How do you get a small helical protein to hold on to a surface where greasy side chains lie beside exposed backbone and polar groups? Covering hydrocarbon is usually favorable, but a polar group that loses its water needs a new partner. That is the problem here for a 66-residue minibinder, at a site formed by the helices, strands and loops of an EthD domain-containing protein from Chaetothyriales.

The target sequence: MTFHVQVLYPNDEGAKFDLDYYVKTHMPLVVEKWSKYGLKGYNVTEYKPGPDGAKPKYSTSGTLIWDKPEDVQTAMGSGDDAAAIFGDIPNFSNVQPIILSGPIVDSK

The starting binder: QEEEEVLELLDDFGGDEEKQEAMKKILRKIIKKHHHHKKKKKKKLKFIARFIKRFFKSINDYLNSQ

All structures are modelled, and each effect comes from comparing predicted interfaces, with nothing measured. Every variant is built on and judged against the template, the best design so far.

## F51E

Can glutamate replace the binder's F51, which reaches from helix 3 to the target's Y9, F86, I89 and P97? The predicted effect is negative. E51 loses Y9, F86 and a backbone hydrogen bond to Q96, and its charge probably suits this greasy patch poorly.

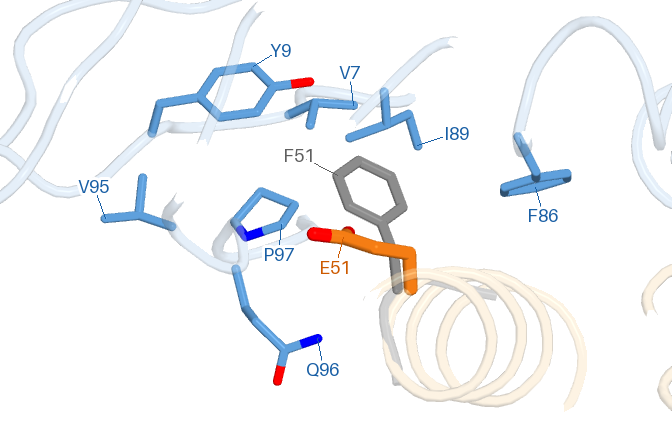
F51E near target Y9, F86, I89 and P97, with the old side chain gray, the new one orange and target residues blue. In every panel, a dashed line is a polar contact in that particular model; the description keeps to bonds found in a majority of the models.

## R54P

What about proline at the binder's R54, which lies against target Q96 and P97 and hydrogen-bonds to the P97 backbone? The predicted effect is strongly negative. P54 only grazes target I99, and neighboring F51 and F55 each lose an interaction. Proline lacks a backbone NH and likely distorts helix 3.

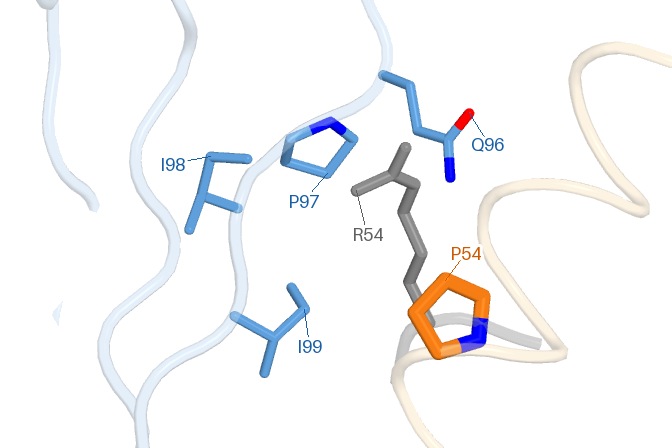
R54P beside target Q96, P97 and I99.

## R54L

Could leucine take over from R54 against target Q96 and P97? The prediction hardly moves, and arginine stays. L54 touches only P97, suggesting that the hydrogen bond is dispensable if the helix is preserved.

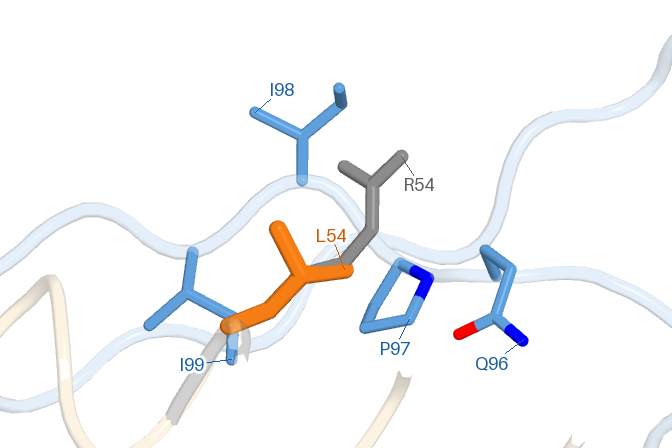
R54L beside target Q96 and P97.

## F47H and I59Q

What happens when two hydrophobic residues on helix 3 turn polar? F47 covers target I89, P90 and N94 through Q96, while I59 meets F3, P69, V72 and Q73.

Together they have a positive predicted effect, and both enter the template. H47 adds hydrogen bonds to target Q96 and the S93 backbone. Q59 rests on V72 and M76 and hydrogen-bonds to S101. Satisfying these polar groups may be the benefit, though this variant cannot divide the credit.

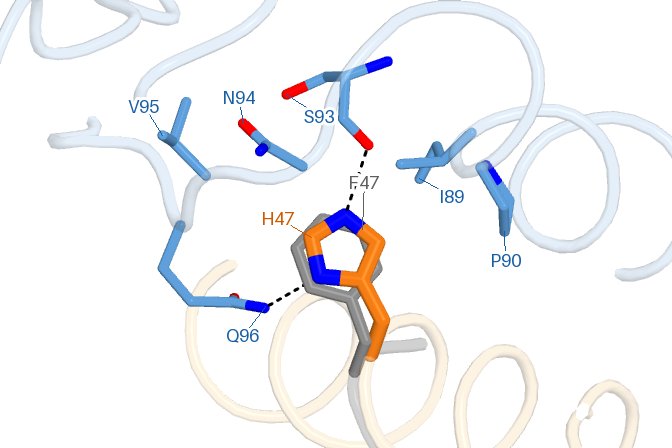
F47H beside target P90, S93, N94, V95 and Q96.

## Q59R and Y62F

How do arginine and phenylalanine fare when they replace Q59, the partner of target V72, M76 and S101, and Y62, which covers F3 and P103? The pair's predicted effect is negative. F62 adds target P69, and R59 hydrogen-bonds to that residue's backbone but leaves M76 and S101. Those losses may matter, as could the missing tyrosine hydroxyl.

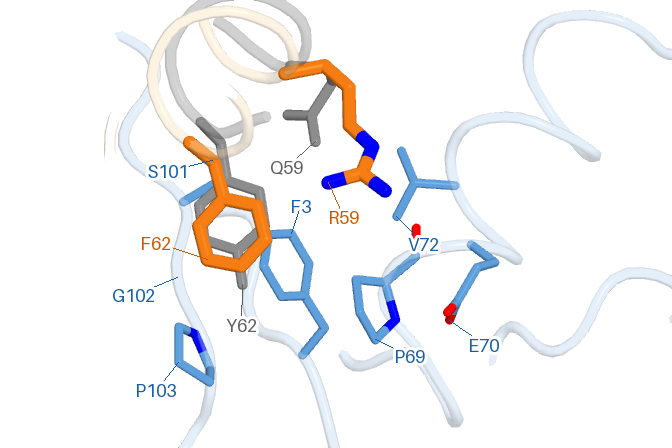
Q59R and Y62F near target F3, P69, V72, S101 and P103.

## F51K

Can lysine fill the place of F51 among target Y9, F86, I89 and P97? Here the predicted effect is large and negative, and the binder no longer has a reliable modelled position. With both charges faring poorly, the patch appears to favor a neutral side chain.

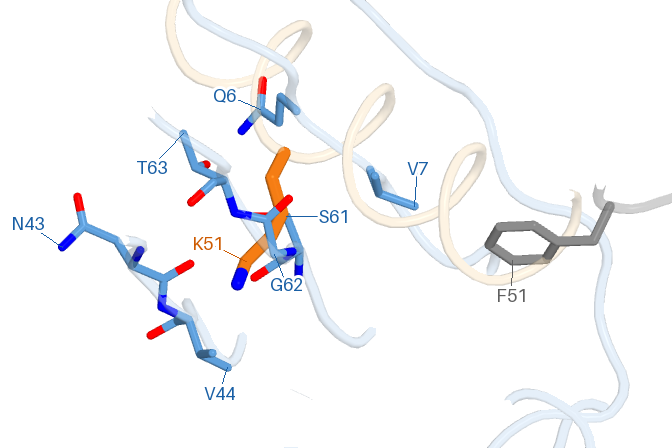
F51K, overlaid on the earlier design's pose, with target Q6, V7, N43 and V44 among the residues drawn.

## K29E and Y62E

What do two glutamates do? K29, on helix 2, touches target G79 and A83 and forms a salt bridge with D80, while Y62 covers F3 and P103. Their joint predicted effect is negative. E29 puts like charge near D80, and E62 makes no lasting contact, so repulsion and lost packing are both plausible causes.

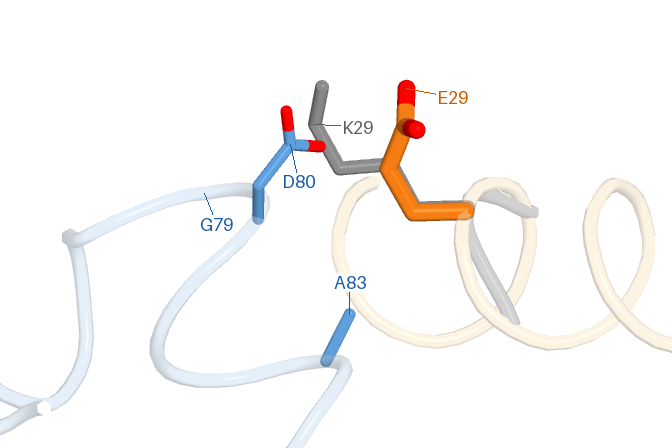
K29E beside target G79, D80 and A83.

## R54T

Will little threonine serve where R54 meets target Q96 and P97? The predicted effect is neutral, leaving the template unchanged. T54 touches P97 and I99, further evidence that this position needs neither length nor charge.

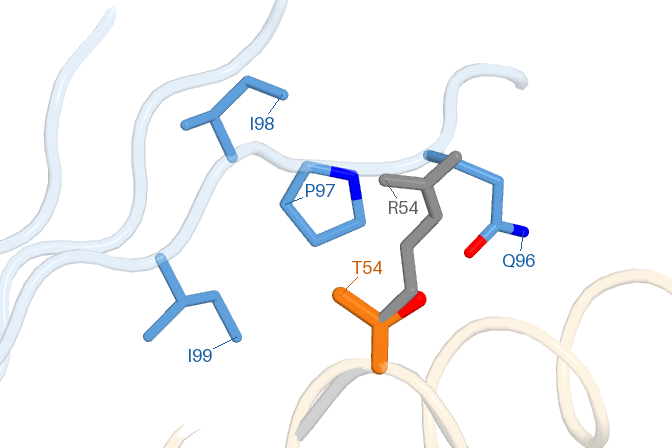
R54T beside target P97 and I99.

## F51Y and Q59S

What if F51, against target Y9, F86, I89 and P97, gains a hydroxyl while Q59, against V72, M76 and S101, shrinks to serine? The prediction is about level, and neither is kept. Y51 retains the ring's contacts and hydrogen-bonds to Y9. S59 gives up M76 and trades its S101 hydrogen bond for one to Q73. Both may be tolerated, or a gain may hide a loss.

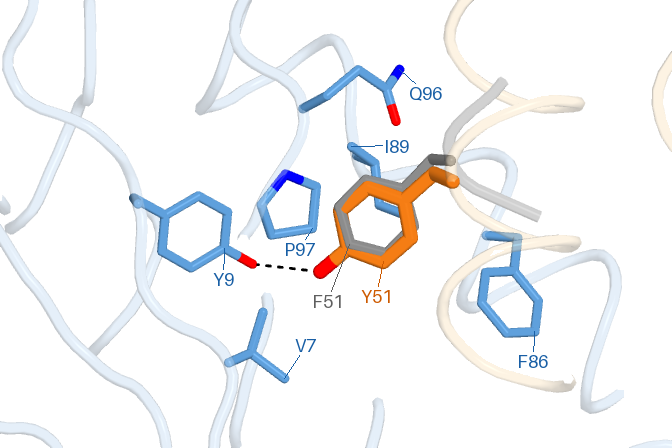
F51Y among target Y9, F86, I89 and P97.

## K29I

How does isoleucine compare with K29, which touches target G79 and A83 and pairs with D80? The predicted effect is positive, and I29 joins the template. It contacts all three residues without the salt bridge, and the binder's K19 gains a hydrogen bond to target Q73. An exposed ion pair is often worth little, so compact hydrophobic packing may serve better.

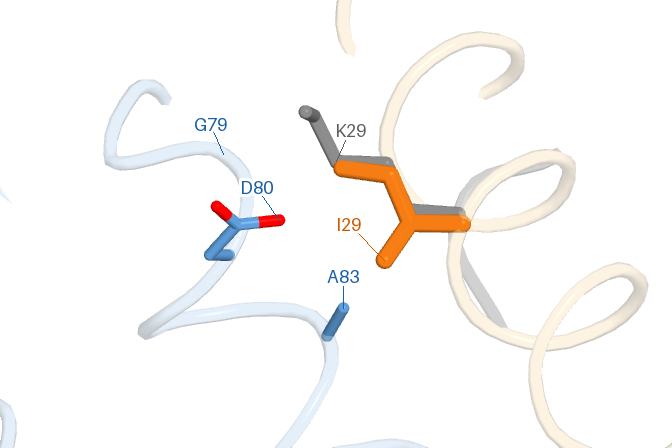
K29I beside target G79, D80 and A83.

## N60Y

What does tyrosine do in place of the binder's N60, which now has no stable target contact? It has a negative predicted effect. Y60 finds no partner either, so the contacts leave this unexplained.

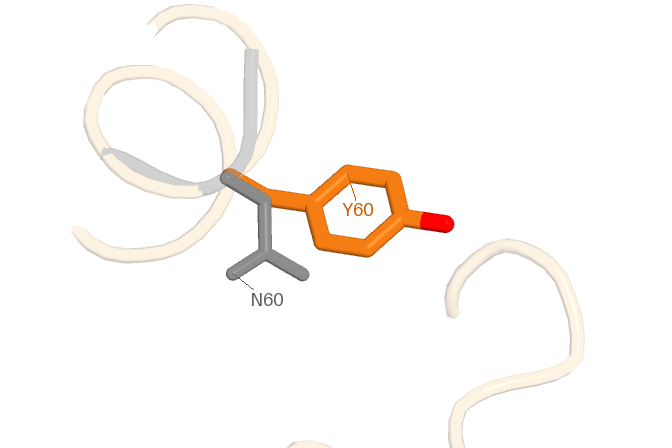
N60Y, with no target residue near enough to draw.

## I26V

Can I26, lying on target A82, A83 and F86 from helix 2, spare one carbon? In the prediction, the effect is negative. V26 picks up G77 and G79 but loses F86, so reaching that ring may matter more.

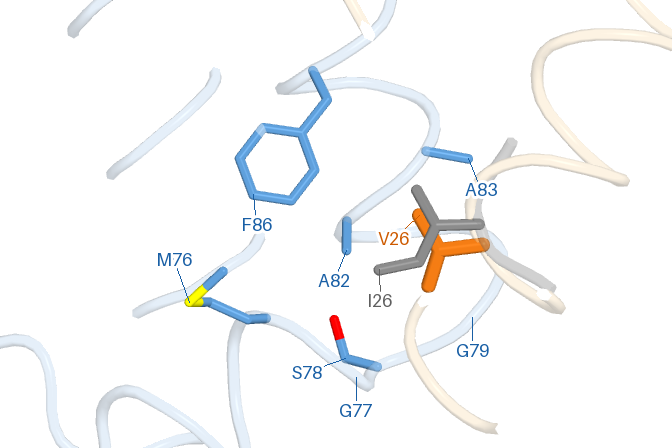
I26V near target G77, G79, A82, A83 and F86.

## K25R and N60Y

What comes of enlarging two outlying binder residues, K25, which just brushes target G79, and N60, which has no regular partner? The predicted effect comes out negative. Neither replacement settles against the target, and K19 loses its hydrogen bond to Q73. N60Y was unfavorable alone, so arginine's role is unclear.

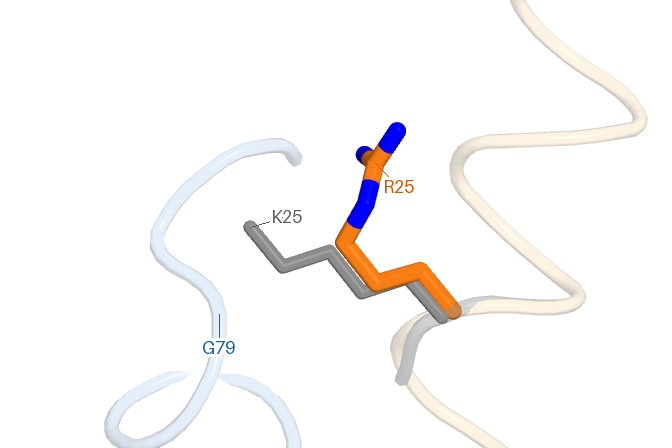
K25R near target G79.

## I30K and F55D

Can charges replace I30, on target A83, F86 and G87, and F55, which nestles among V5, W34, V72, M76, F86 and I99? The predicted effect is severely negative, with no trustworthy placement of the binder. Either charge could be costly to bury in such nonpolar surroundings.

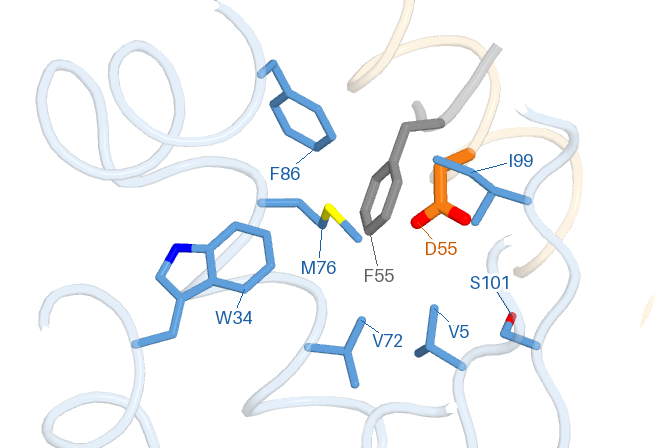
F55D with target V5, W34, V72, M76, F86 and I99.

## Q59I

What if Q59, touching target V72 and M76 and bonded to S101, returns to isoleucine? The reversal has a negative predicted effect. I59 regains F3 and P69 but loses M76 and the hydrogen bond. This suggests that glutamine contributed to the earlier paired gain, while H47 remains untested alone.

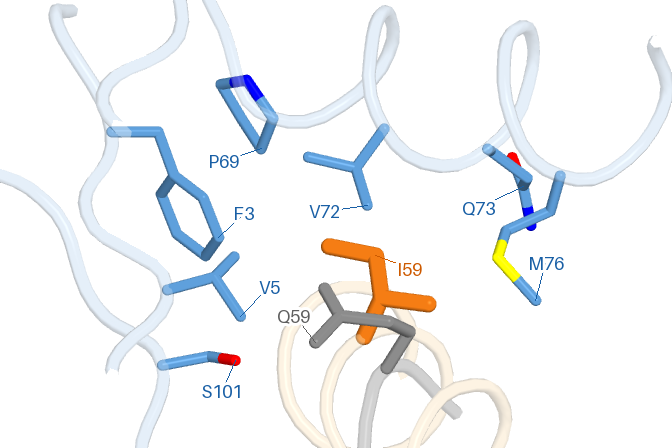
Q59I near target F3, P69, V72, M76 and S101.

## I30V and S58F

How does the binder take to shrinking I30, against target A83, F86 and G87, while enlarging S58, against I99? The combined predicted effect is sharply negative. V30 loses F86, F58 finds nothing beyond I99, and the binder's F55 slips off target W34. A gap, crowding or both could be responsible.

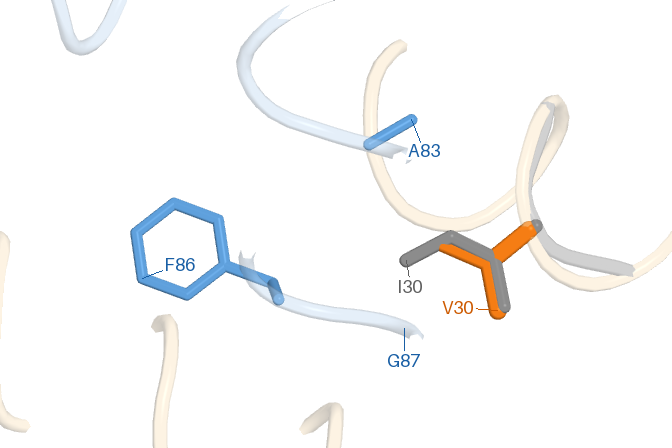
I30V beside target A83, F86 and G87.

## I29H and Y62L

Can histidine replace I29 on target G79, D80 and A83 while leucine replaces Y62 on F3 and P103? A large negative effect is predicted. H29 hydrogen-bonds to D80 but leaves G79, and L62 trades P103 for S101. The new bond may not repay the altered packing, though neither substitution is isolated.

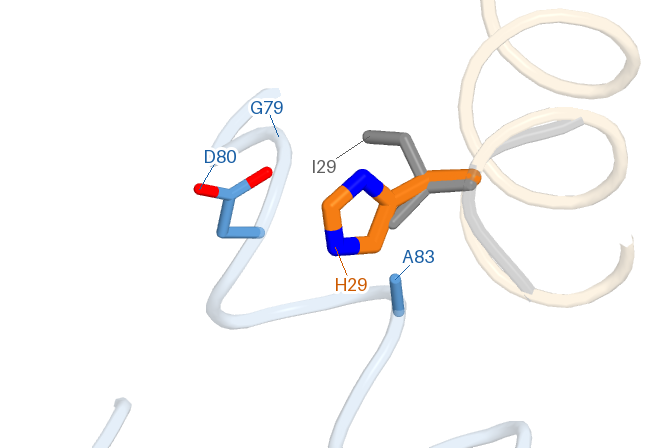
I29H beside target G79, D80 and A83.

## The design and its target

The best design carries K29I, F47H and I59Q. Its modelled interface is confident and far more favorable than the starting one.

The final binder: QEEEEVLELLDDFGGDEEKQEAMKKILRIIIKKHHHHKKKKKKKLKHIARFIKRFFKSQNDYLNSQ

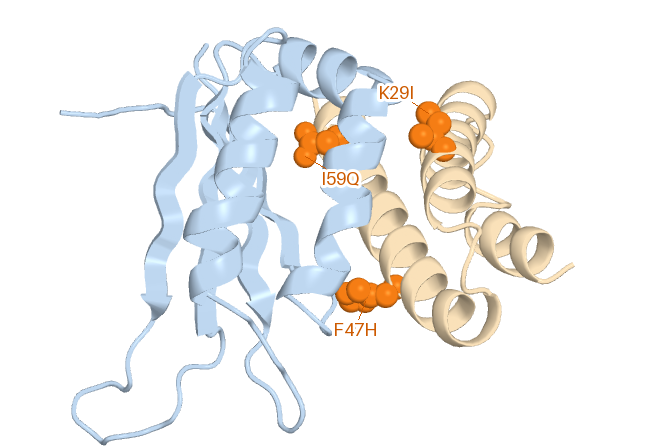
The final complex, with the target pale blue, the binder pale orange and the changed side chains as orange spheres.

The predictions favor a hydrophobic center around target F86, reached by the binder's I26, I30, F51 and F55. Position 51 suits an aromatic ring, and 26 prefers isoleucine to valine. I30 and F55 look worth keeping, although they were changed only in pairs.

Around that center, the predictions favor neutral polar residues with partners: glutamine at 59 for target S101 and, less certainly, histidine at 47 for S93 and Q96. At 29, isoleucine beats a salt bridge to target D80. Tyrosine remains the choice at 62, over target F3 and P103, again on paired evidence, while 54 accepts arginine, leucine or threonine.

The models argue against charge in the hydrophobic center, proline at 54 and tyrosine at 60, and more tentatively against an acid beside target D80 or a bulky ring at 58.